Changes to a minibinder against the ferric uptake regulation protein

Our target is the bacterial ferric uptake regulation protein: MEVNNIIDHLTQHGVKPSPQRLNIYKYLIEEKNHPTVDTIFKDLIGAMPTLSKTTVYNTLKLFIDKGVAKVINIENNETRYDADTSIHGHFKCEKCLKVFDINIDMSEIKTLDISGFLIKETHFYLKGICKKCRSD

We start from this 92-residue minibinder: GIEELKKKIEKILEEVKEEFKKKHPDKKLNLNVAIREELDRHYIYVFAKTENDNNAKFFFFQVEIKEGEDEDELLKRVRQRLKQTLKYLEKR

Here is the predicted structure of the unmutated complex.
């Protein structure tokens, strides 16, 4: 059932399944670590010796183009990826460098003057010191 | 049929789970199978995941069902791929 659900999800979004695509997608949904290309590559190369960083990048680009992943641009020099395409926010801890998911209630945002605009993407980024790093 | 083949593969998966549990009692092995038709080809997908208290590893593999292939040879290929996958999952 879980295998079929992942394959159905990718297929419904126009992503033909392959071992590389399934393994990269599963990595995103299981690890939930907002990874870079380098992180994904390093973690998967042991199982897929022919994997390249280019293949990881092109797969992630495909996932973004097809709407099964999105880019997290919280830092200019560090592209991260997220399979959760729902509207939510991200918090980066400046001490441990981890990125956390933040729930956003859009109904609490009352002062947006965006009448007449077509909104294609919404991003909400926070930076600071996380709870664990504040207690250390 | 396809459902009968899936049941035979599931039996293989249960045998492998029991063998893995004996060899690695501190780890849990989860195995799932799907058989899918994609265009006019059929594929067996197997998902394998190991985990302990703080660590998890996983891998998907795919085996194409070739036209006219003997079922025993197909099941042998599934077992060989599963064995290779488990070697990967057993590593640190």
């Amino acid at each position: 059932m879980e295998v079929n659900n992942i394959i159905d999800h990718l297929t419904q979004h126009g992503v033909k399944p392959s071992p590389q695509r399934l393994n990269i997608y599963k990595y995103l949904i299981e690890e939930k670590n907002h990874p870079t290309v380098d992180t994904i590559f390093k973690d998967l190369i042991g199982a897929m010796p022919t994997l390249s960083k280019t293949t990881v990048y092109n797969t992630l680009k495909l996932f973004i183009d097809k709407g099964v992943a999105k880019v997290i641009n919280i830092e200019n020099n560090e592209t991260r990826y997220d399979a959760d395409t729902s509207i939510h926010g991200h918090f980066k801890c400046e001490k441990c460098l981890k990125v956390f998911d933040i729930n956003i209630d859009m109904s609490e945002i009352k002062t947006l003057d965006i009448s007449g605009f077509l909104i294609k993407e919404t991003h909400f980024y926070l930076k600071g010191i996380c709870k664990k790093c504040r207690s250390d | 049929g396809i459902e009968e083949l899936k049941k035979k593969i599931e039996k293989i998966l249960e045998e492998v789970k029991e063998e893995f549990k004996k060899k690695h009692p501190d780890k849990k092995l989860n195995l799932n199978v799907a058989i899918r038709e994609e265009l006019d080809r059929h594929y067996i997908y197997v998902f394998a995941k190991t985990e302990n208290d703080n660590n998890a590893k996983f891998f998907f593999f795919q085996v194409e069902i070739k036209e006219g292939e003997d079922e025993d040879e197909l099941l042998k290929r599934v077992r060989q791929r599963l064995k290779q996958t488990l070697k990967y999952l057993e590593k640190r």

All structures and outcomes here come from computation, not from experiment.

1. We begin with Y88A, and predicted binding moves neither up nor down. Y88, on the binder's second helix, rests against target G46 and A47, whereas alanine only grazes G46. Binder R92 now covers both residues and hydrogen bonds to the backbone of target D43, which may make up for the missing ring. The starting design remains the incumbent, the best so far and the basis for the next step.

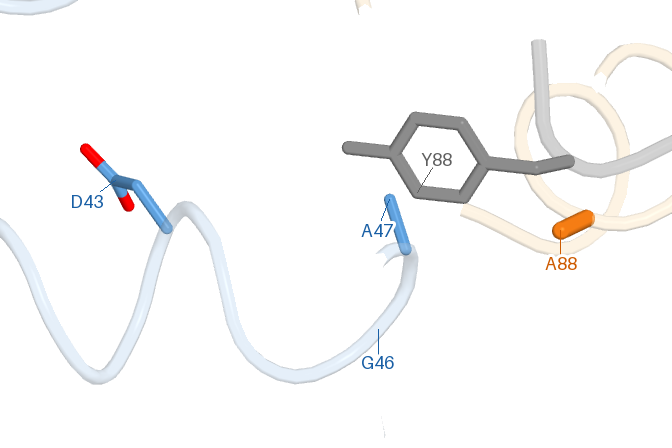
Y88A beside target D43, G46 and A47, with the old side chain in gray, the new one in orange and target residues in blue. Only one of the repeated predictions is pictured each time, with dashes for its possible hydrogen bonds; some don't hold up in repeat predictions, and the text doesn't count them.

2. For the binder carrying N32D, predicted association is favored over the incumbent. On the first strand, the asparagine hardly reaches target E2 and V3. The aspartate sits against V3 and hydrogen bonds to its backbone. A carboxylate suits the exposed backbone NH groups at the start of a helix, which plausibly outweighs repulsion from nearby E2. We keep N32D.

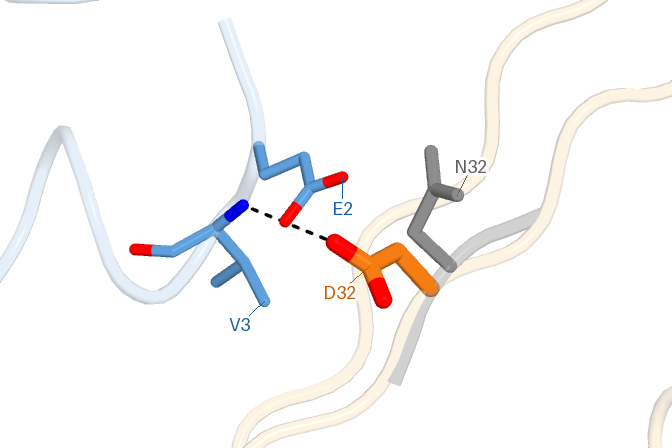
N32D with target E2 and V3.

3. What happens with F58L is that predicted binding goes down sharply. F58, on the third strand, lies against target K26, Y27 and E30. With leucine, the binder cannot be placed reliably, so we have no new contacts to read. Leucine is still hydrophobic, which suggests that the size and flat shape of the ring matter along this target helix. F58 stays.

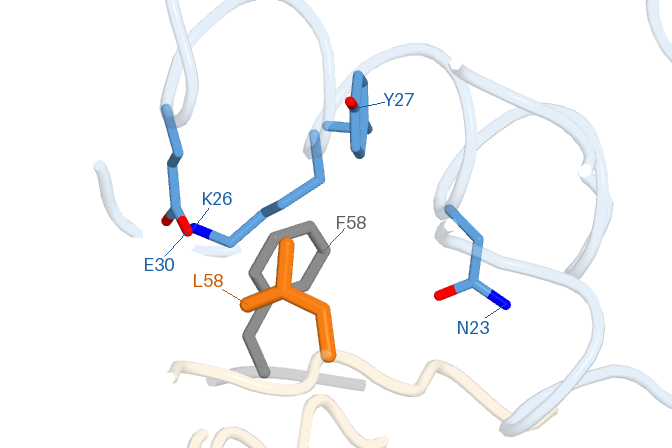
F58L with target N23, K26, Y27 and E30.

4. With F60S introduced, predicted affinity falls steeply. F60, also on the third strand, nestles among target V3, I6, L22, N23 and K26, and makes a backbone hydrogen bond with N23. The serine variant yields no trustworthy complex. A small polar side chain would presumably leave this largely nonpolar patch unfilled. The incumbent stands.

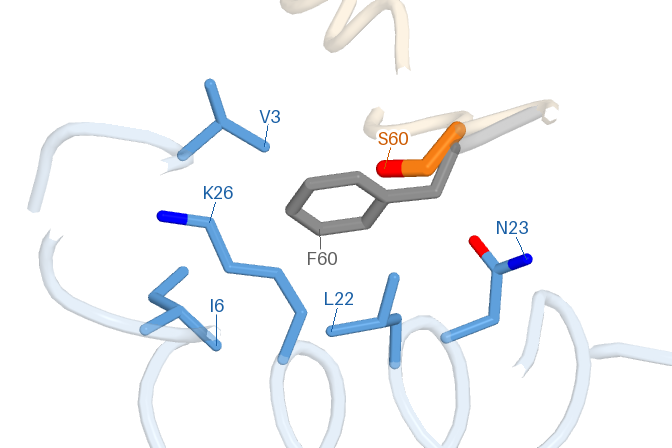
F60S, overlaid on the earlier design's pose, with target V3, I6, L22, N23 and K26.

5. Should we make Y45F/Q62D, recognition of the target is expected to continue about unaltered. At position 45 on the second strand, either ring touches target I7, P17 and L22, so the hydroxyl looks dispensable. At position 62 on the third strand, aspartate meets target P19 as glutamine does. Neither change is carried forward.

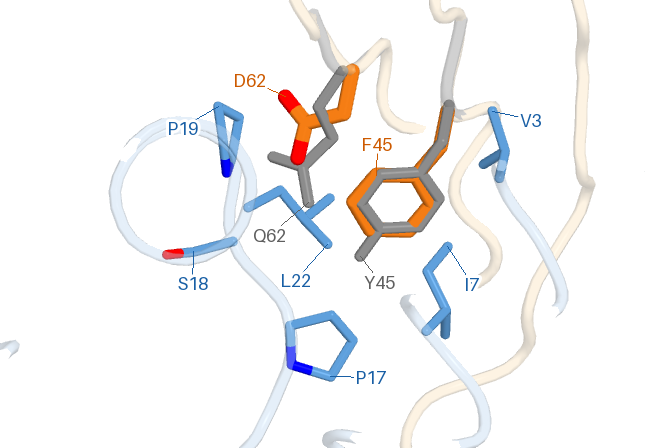
Y45F/Q62D with target V3, I7, P17, S18, P19 and L22.

6. The sequence containing F59N is predicted to bind more tightly. F59, on the third strand, leans on target N23, A47 and M48, and asparagine trades that packing for a hydrogen bond to N23. Elsewhere, binder D32 gains a hydrogen bond to the backbone of target E2. These polar contacts may be worth more than the lost ring. F59N joins N32D in the incumbent.

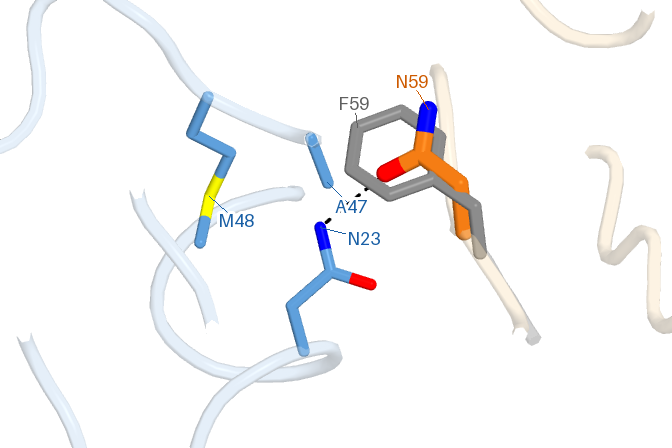
F59N with target N23, A47 and M48.

7. Next is R36W, and the direction of predicted binding is steeply downward. From the first strand, R36 hydrogen bonds to target N4, lies along I7 and forms a salt bridge with D8. No dependable bound arrangement emerges with tryptophan. It offers plenty of nonpolar surface, but losing the charge and flexible reach of arginine is a likely cost. We retain R36.

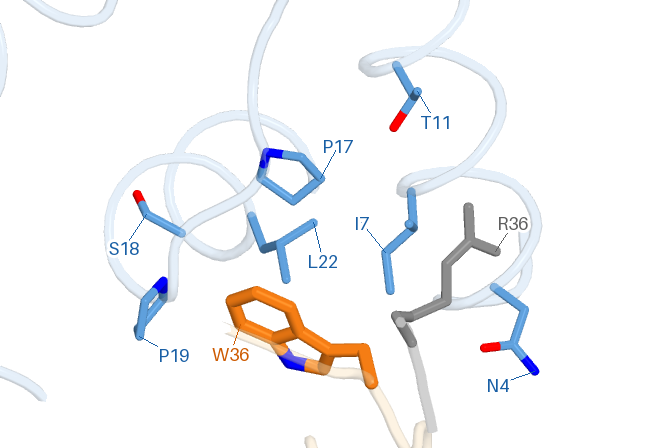
R36W with target N4, I7, T11, P17, S18, P19 and L22.

8. For the binder carrying F58Y/F60S, modelled association is strongly disfavored relative to the incumbent. Beforehand, binder F58 covers target N23, K26 and Y27, while F60 covers target V3, L22, N23 and K26. Afterward, the binder's placement is uncertain. F60S alone is enough for a large loss in step 4, so we cannot judge the tyrosine from this pair. Both changes are dropped.

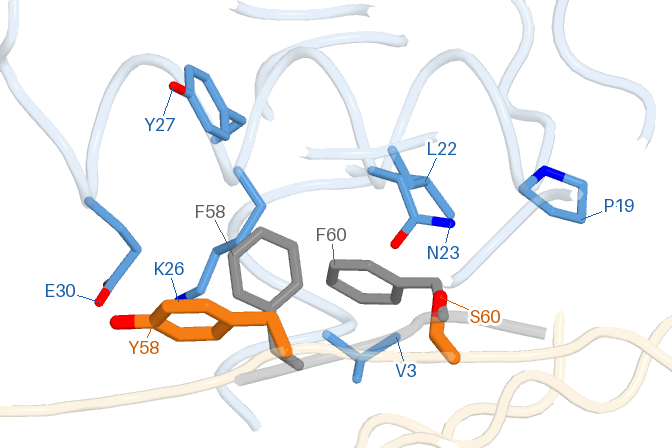
F58Y/F60S, overlaid on the earlier design's pose, with target V3, P19, L22, N23, K26, Y27 and E30.

9. What happens with F60M is that computed binding goes far down. The ring that fits against target V3, L22, N23 and K26 gives way to a flexible chain, and no convincing complex results. Hydrophobic character alone seems insufficient here. Methionine may present the wrong shape, though we have no contacts to confirm that. The incumbent is unchanged.

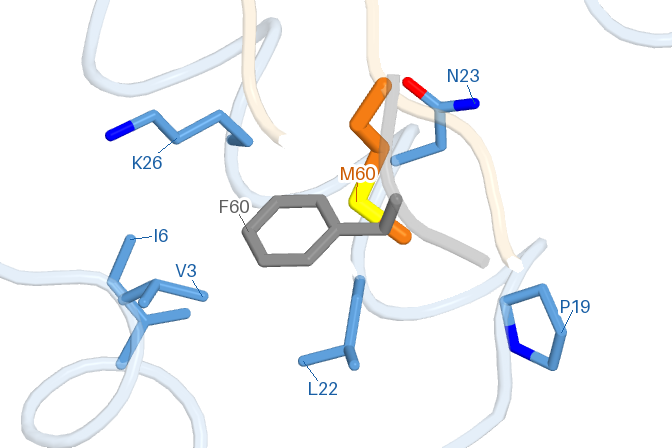
F60M with target V3, I6, P19, L22, N23 and K26.

10. With R36F introduced, expected affinity drops heavily. Phenylalanine could in principle cover target I7, but its side chain can reproduce neither the hydrogen bond to N4 nor the salt bridge with D8. As with tryptophan, the binder finds no clear position on the target, so this explanation is an inference from the arginine's contacts. R36 stays.

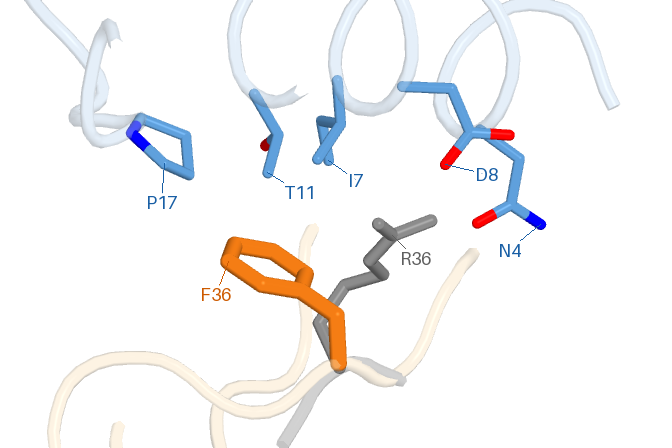
R36F, overlaid on the earlier design's pose, with target N4, I7, D8, T11 and P17.

11. Should we make F60V/F61L, recognition is predicted to deteriorate badly. Binder F60 sits in the patch around target V3 and L22, while its strand neighbor F61 only brushes target P19. The variant's modelled complex is too uncertain to interpret. Valine may be too small for the patch, but the changes arrive together, and we cannot assign the loss to either. We keep neither.

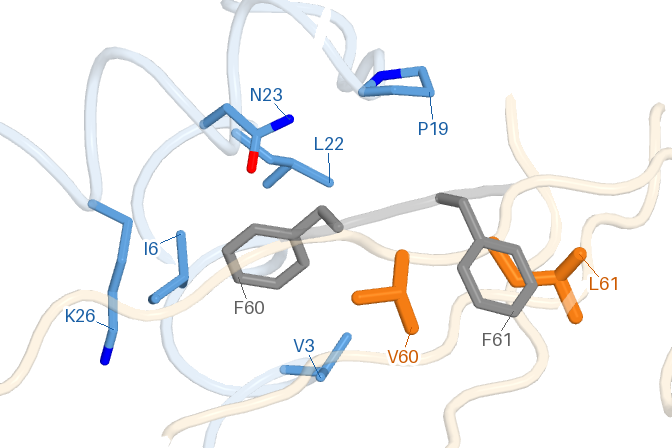
F60V/F61L, overlaid on the earlier design's pose, with target V3, I6, P19, L22, N23 and K26.

12. The sequence containing F47L/L74V binds more tightly in the prediction. On the second strand, L47 preserves the ring's contacts with target V3 and K26 and adds E2. Nearby, binder K49 switches its salt bridge from target E30 to E2, while approaching the like charge of target K26. Position 74, on the binder's second helix, makes no lasting target contact before or after. The rearrangement around L47 is the visible explanation, but no variant separates the two changes. Both enter the incumbent.

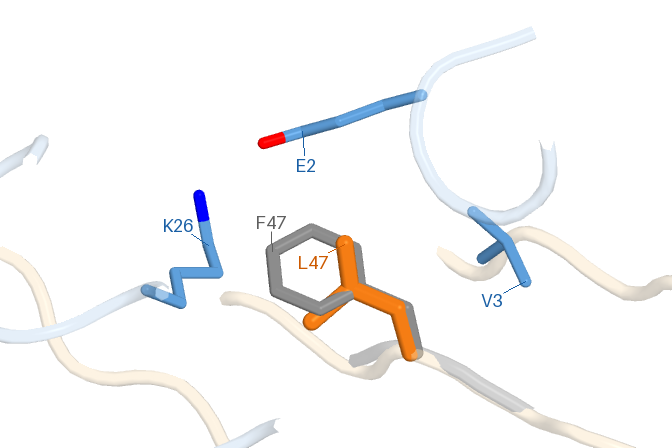
F47L with target E2, V3 and K26.

13. Now K23E, and predicted binding shows no real movement in either direction. This position is on the binder's first helix, where neither lysine nor glutamate keeps in touch with the target. That is probably why even a reversal of charge makes so little difference. The binder keeps K23.

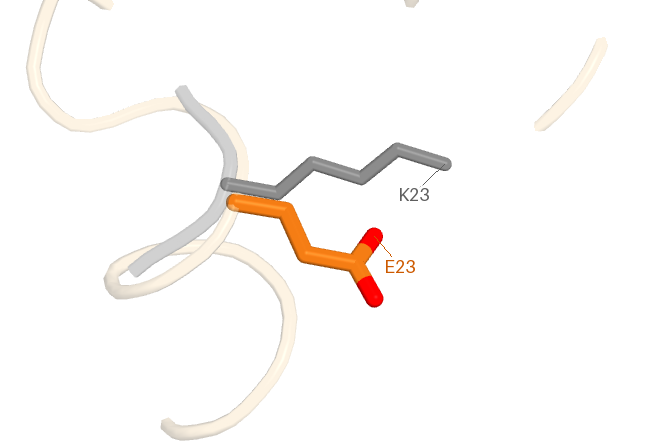
K23E on the binder, with no target residue near enough to draw.

14. For the binder carrying Q62E, predicted association is about on par with the incumbent. Glutamate rests on target P19 just as glutamine does. A salt bridge appears between binder E38 and target K16, without an evident overall benefit. Together with step 5, this suggests that position 62 tolerates a negative charge but gains little from it. Q62 stays.

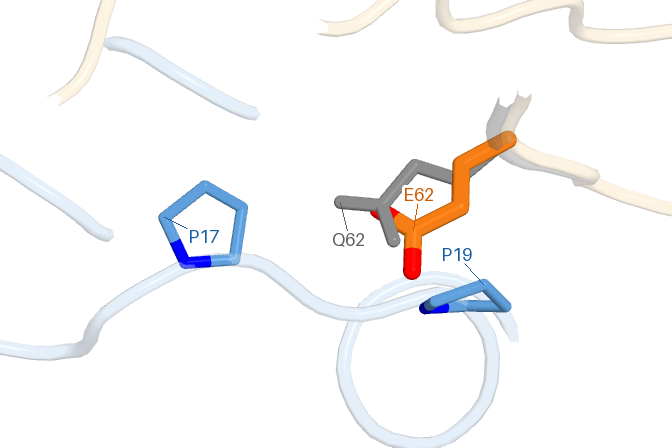
Q62E with target P17 and P19.

15. What happens with R36M is that predicted binding goes down a long way. Methionine still lies against target I7, but the hydrogen bond to N4 and the salt bridge with D8 are gone, and binder E38 loses touch with target P17. Taken with the tryptophan and phenylalanine results, this points to arginine's charged, hydrogen-bonding tip as the part that nonpolar packing cannot replace. We set the change aside.

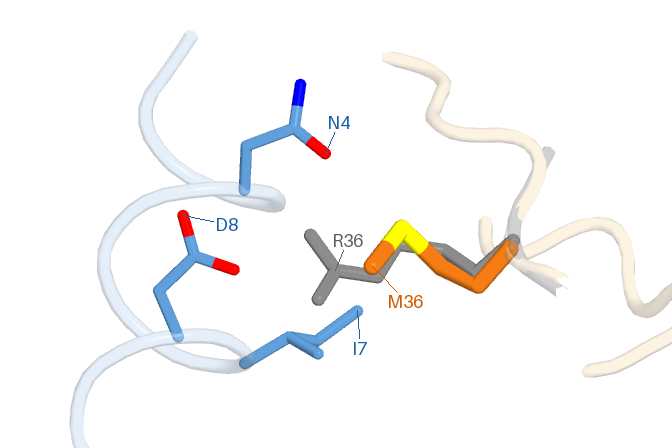
R36M with target N4, I7 and D8.

16. With F58Y introduced on its own, modelled affinity falls. Phenylalanine lies across target N23, K26 and Y27. Tyrosine stays against K26, but meets N23 and Y27 through hydrogen bonds to their backbone, and binder A34 loses contact with target V3. Accommodating the hydroxyl may disturb the fit by more than those bonds repay. F58 remains.

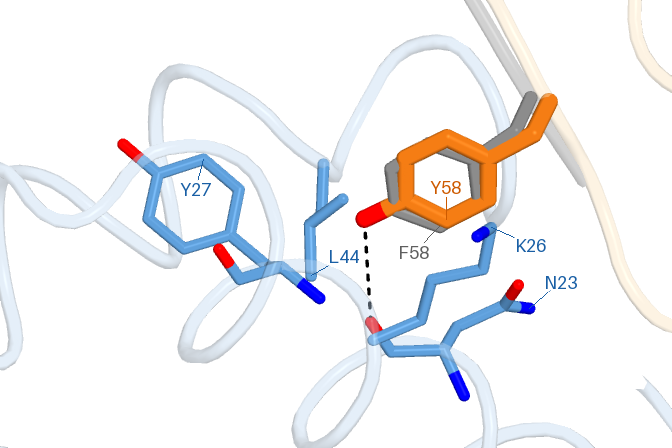
F58Y with target N23, K26, Y27 and L44.

17. Should we make F60I, recognition is predicted to improve. Isoleucine no longer reaches target I6, but holds on to V3, L22, N23 and K26, along with the backbone hydrogen bond to N23. Binder A34 shifts from target V3 to N4, binder K49 returns from target E2 to E30, and binder N59 gives up its hydrogen bond to N23. These exchanges do not clearly explain the gain. Isoleucine is larger than valine and less flexible than methionine, which may suit the patch, although those residues were tried without F47L/L74V. We keep F60I.

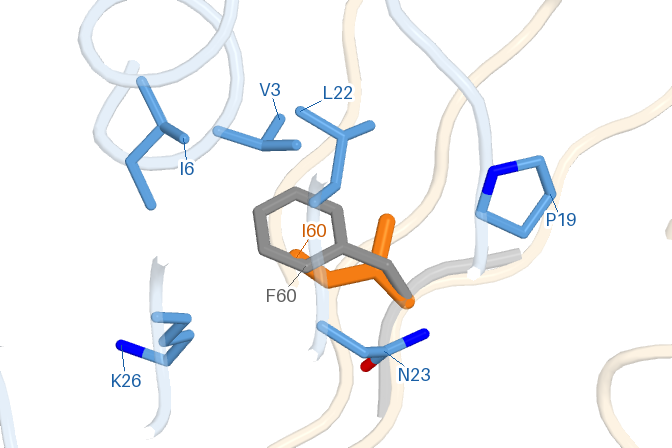
F60I with target V3, I6, P19, L22, N23 and K26.

The best design overall carries N32D/F47L/F59N/F60I/L74V. Its complex is modelled with confidence, and it is predicted to bind far better than the starting design.

Here is its sequence: GIEELKKKIEKILEEVKEEFKKKHPDKKLNLDVAIREELDRHYIYVLAKTENDNNAKFNIFQVEIKEGEDEDEVLKRVRQRLKQTLKYLEKR

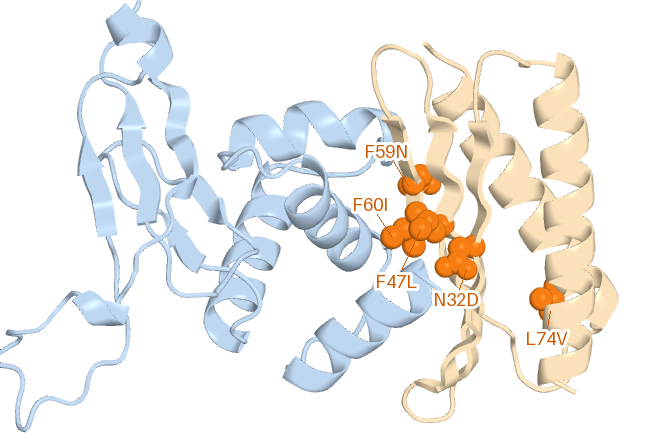
The whole final complex, with the target in pale blue, the binder in pale orange and the side chains that differ from the start as orange spheres.

So what does this target want? The predictions favor a sheet that lays well-shaped hydrophobic side chains across the target's helices. Binder position 60 faces target V3, L22, N23 and K26, and does best with isoleucine, at least alongside L47 and V74, with phenylalanine also serving. Position 58 favors a plain phenylalanine ring against target N23, K26 and Y27. Binder L47 extends this surface over target V3, and Y45 over target I7 and L22.

Around that center, the predictions favor specific polar partners: arginine at binder position 36 for target N4 and D8, and aspartate at 32 for the backbone of target M1, E2 and V3. Asparagine is preferred to phenylalanine at 59, although in the final design it rests on target A47 without its earlier hydrogen bond. Binder positions 23, 62 and 88 appear tolerant of the changes tried.

The predictions argue against replacing binder R36 with a nonpolar residue, against leucine or tyrosine at 58, and against serine or methionine at 60. Valine at 60 is suspect too, though it is seen only with F61L. They also suggest that an added hydrogen bond or salt bridge is no assurance of a gain, especially when it costs close packing.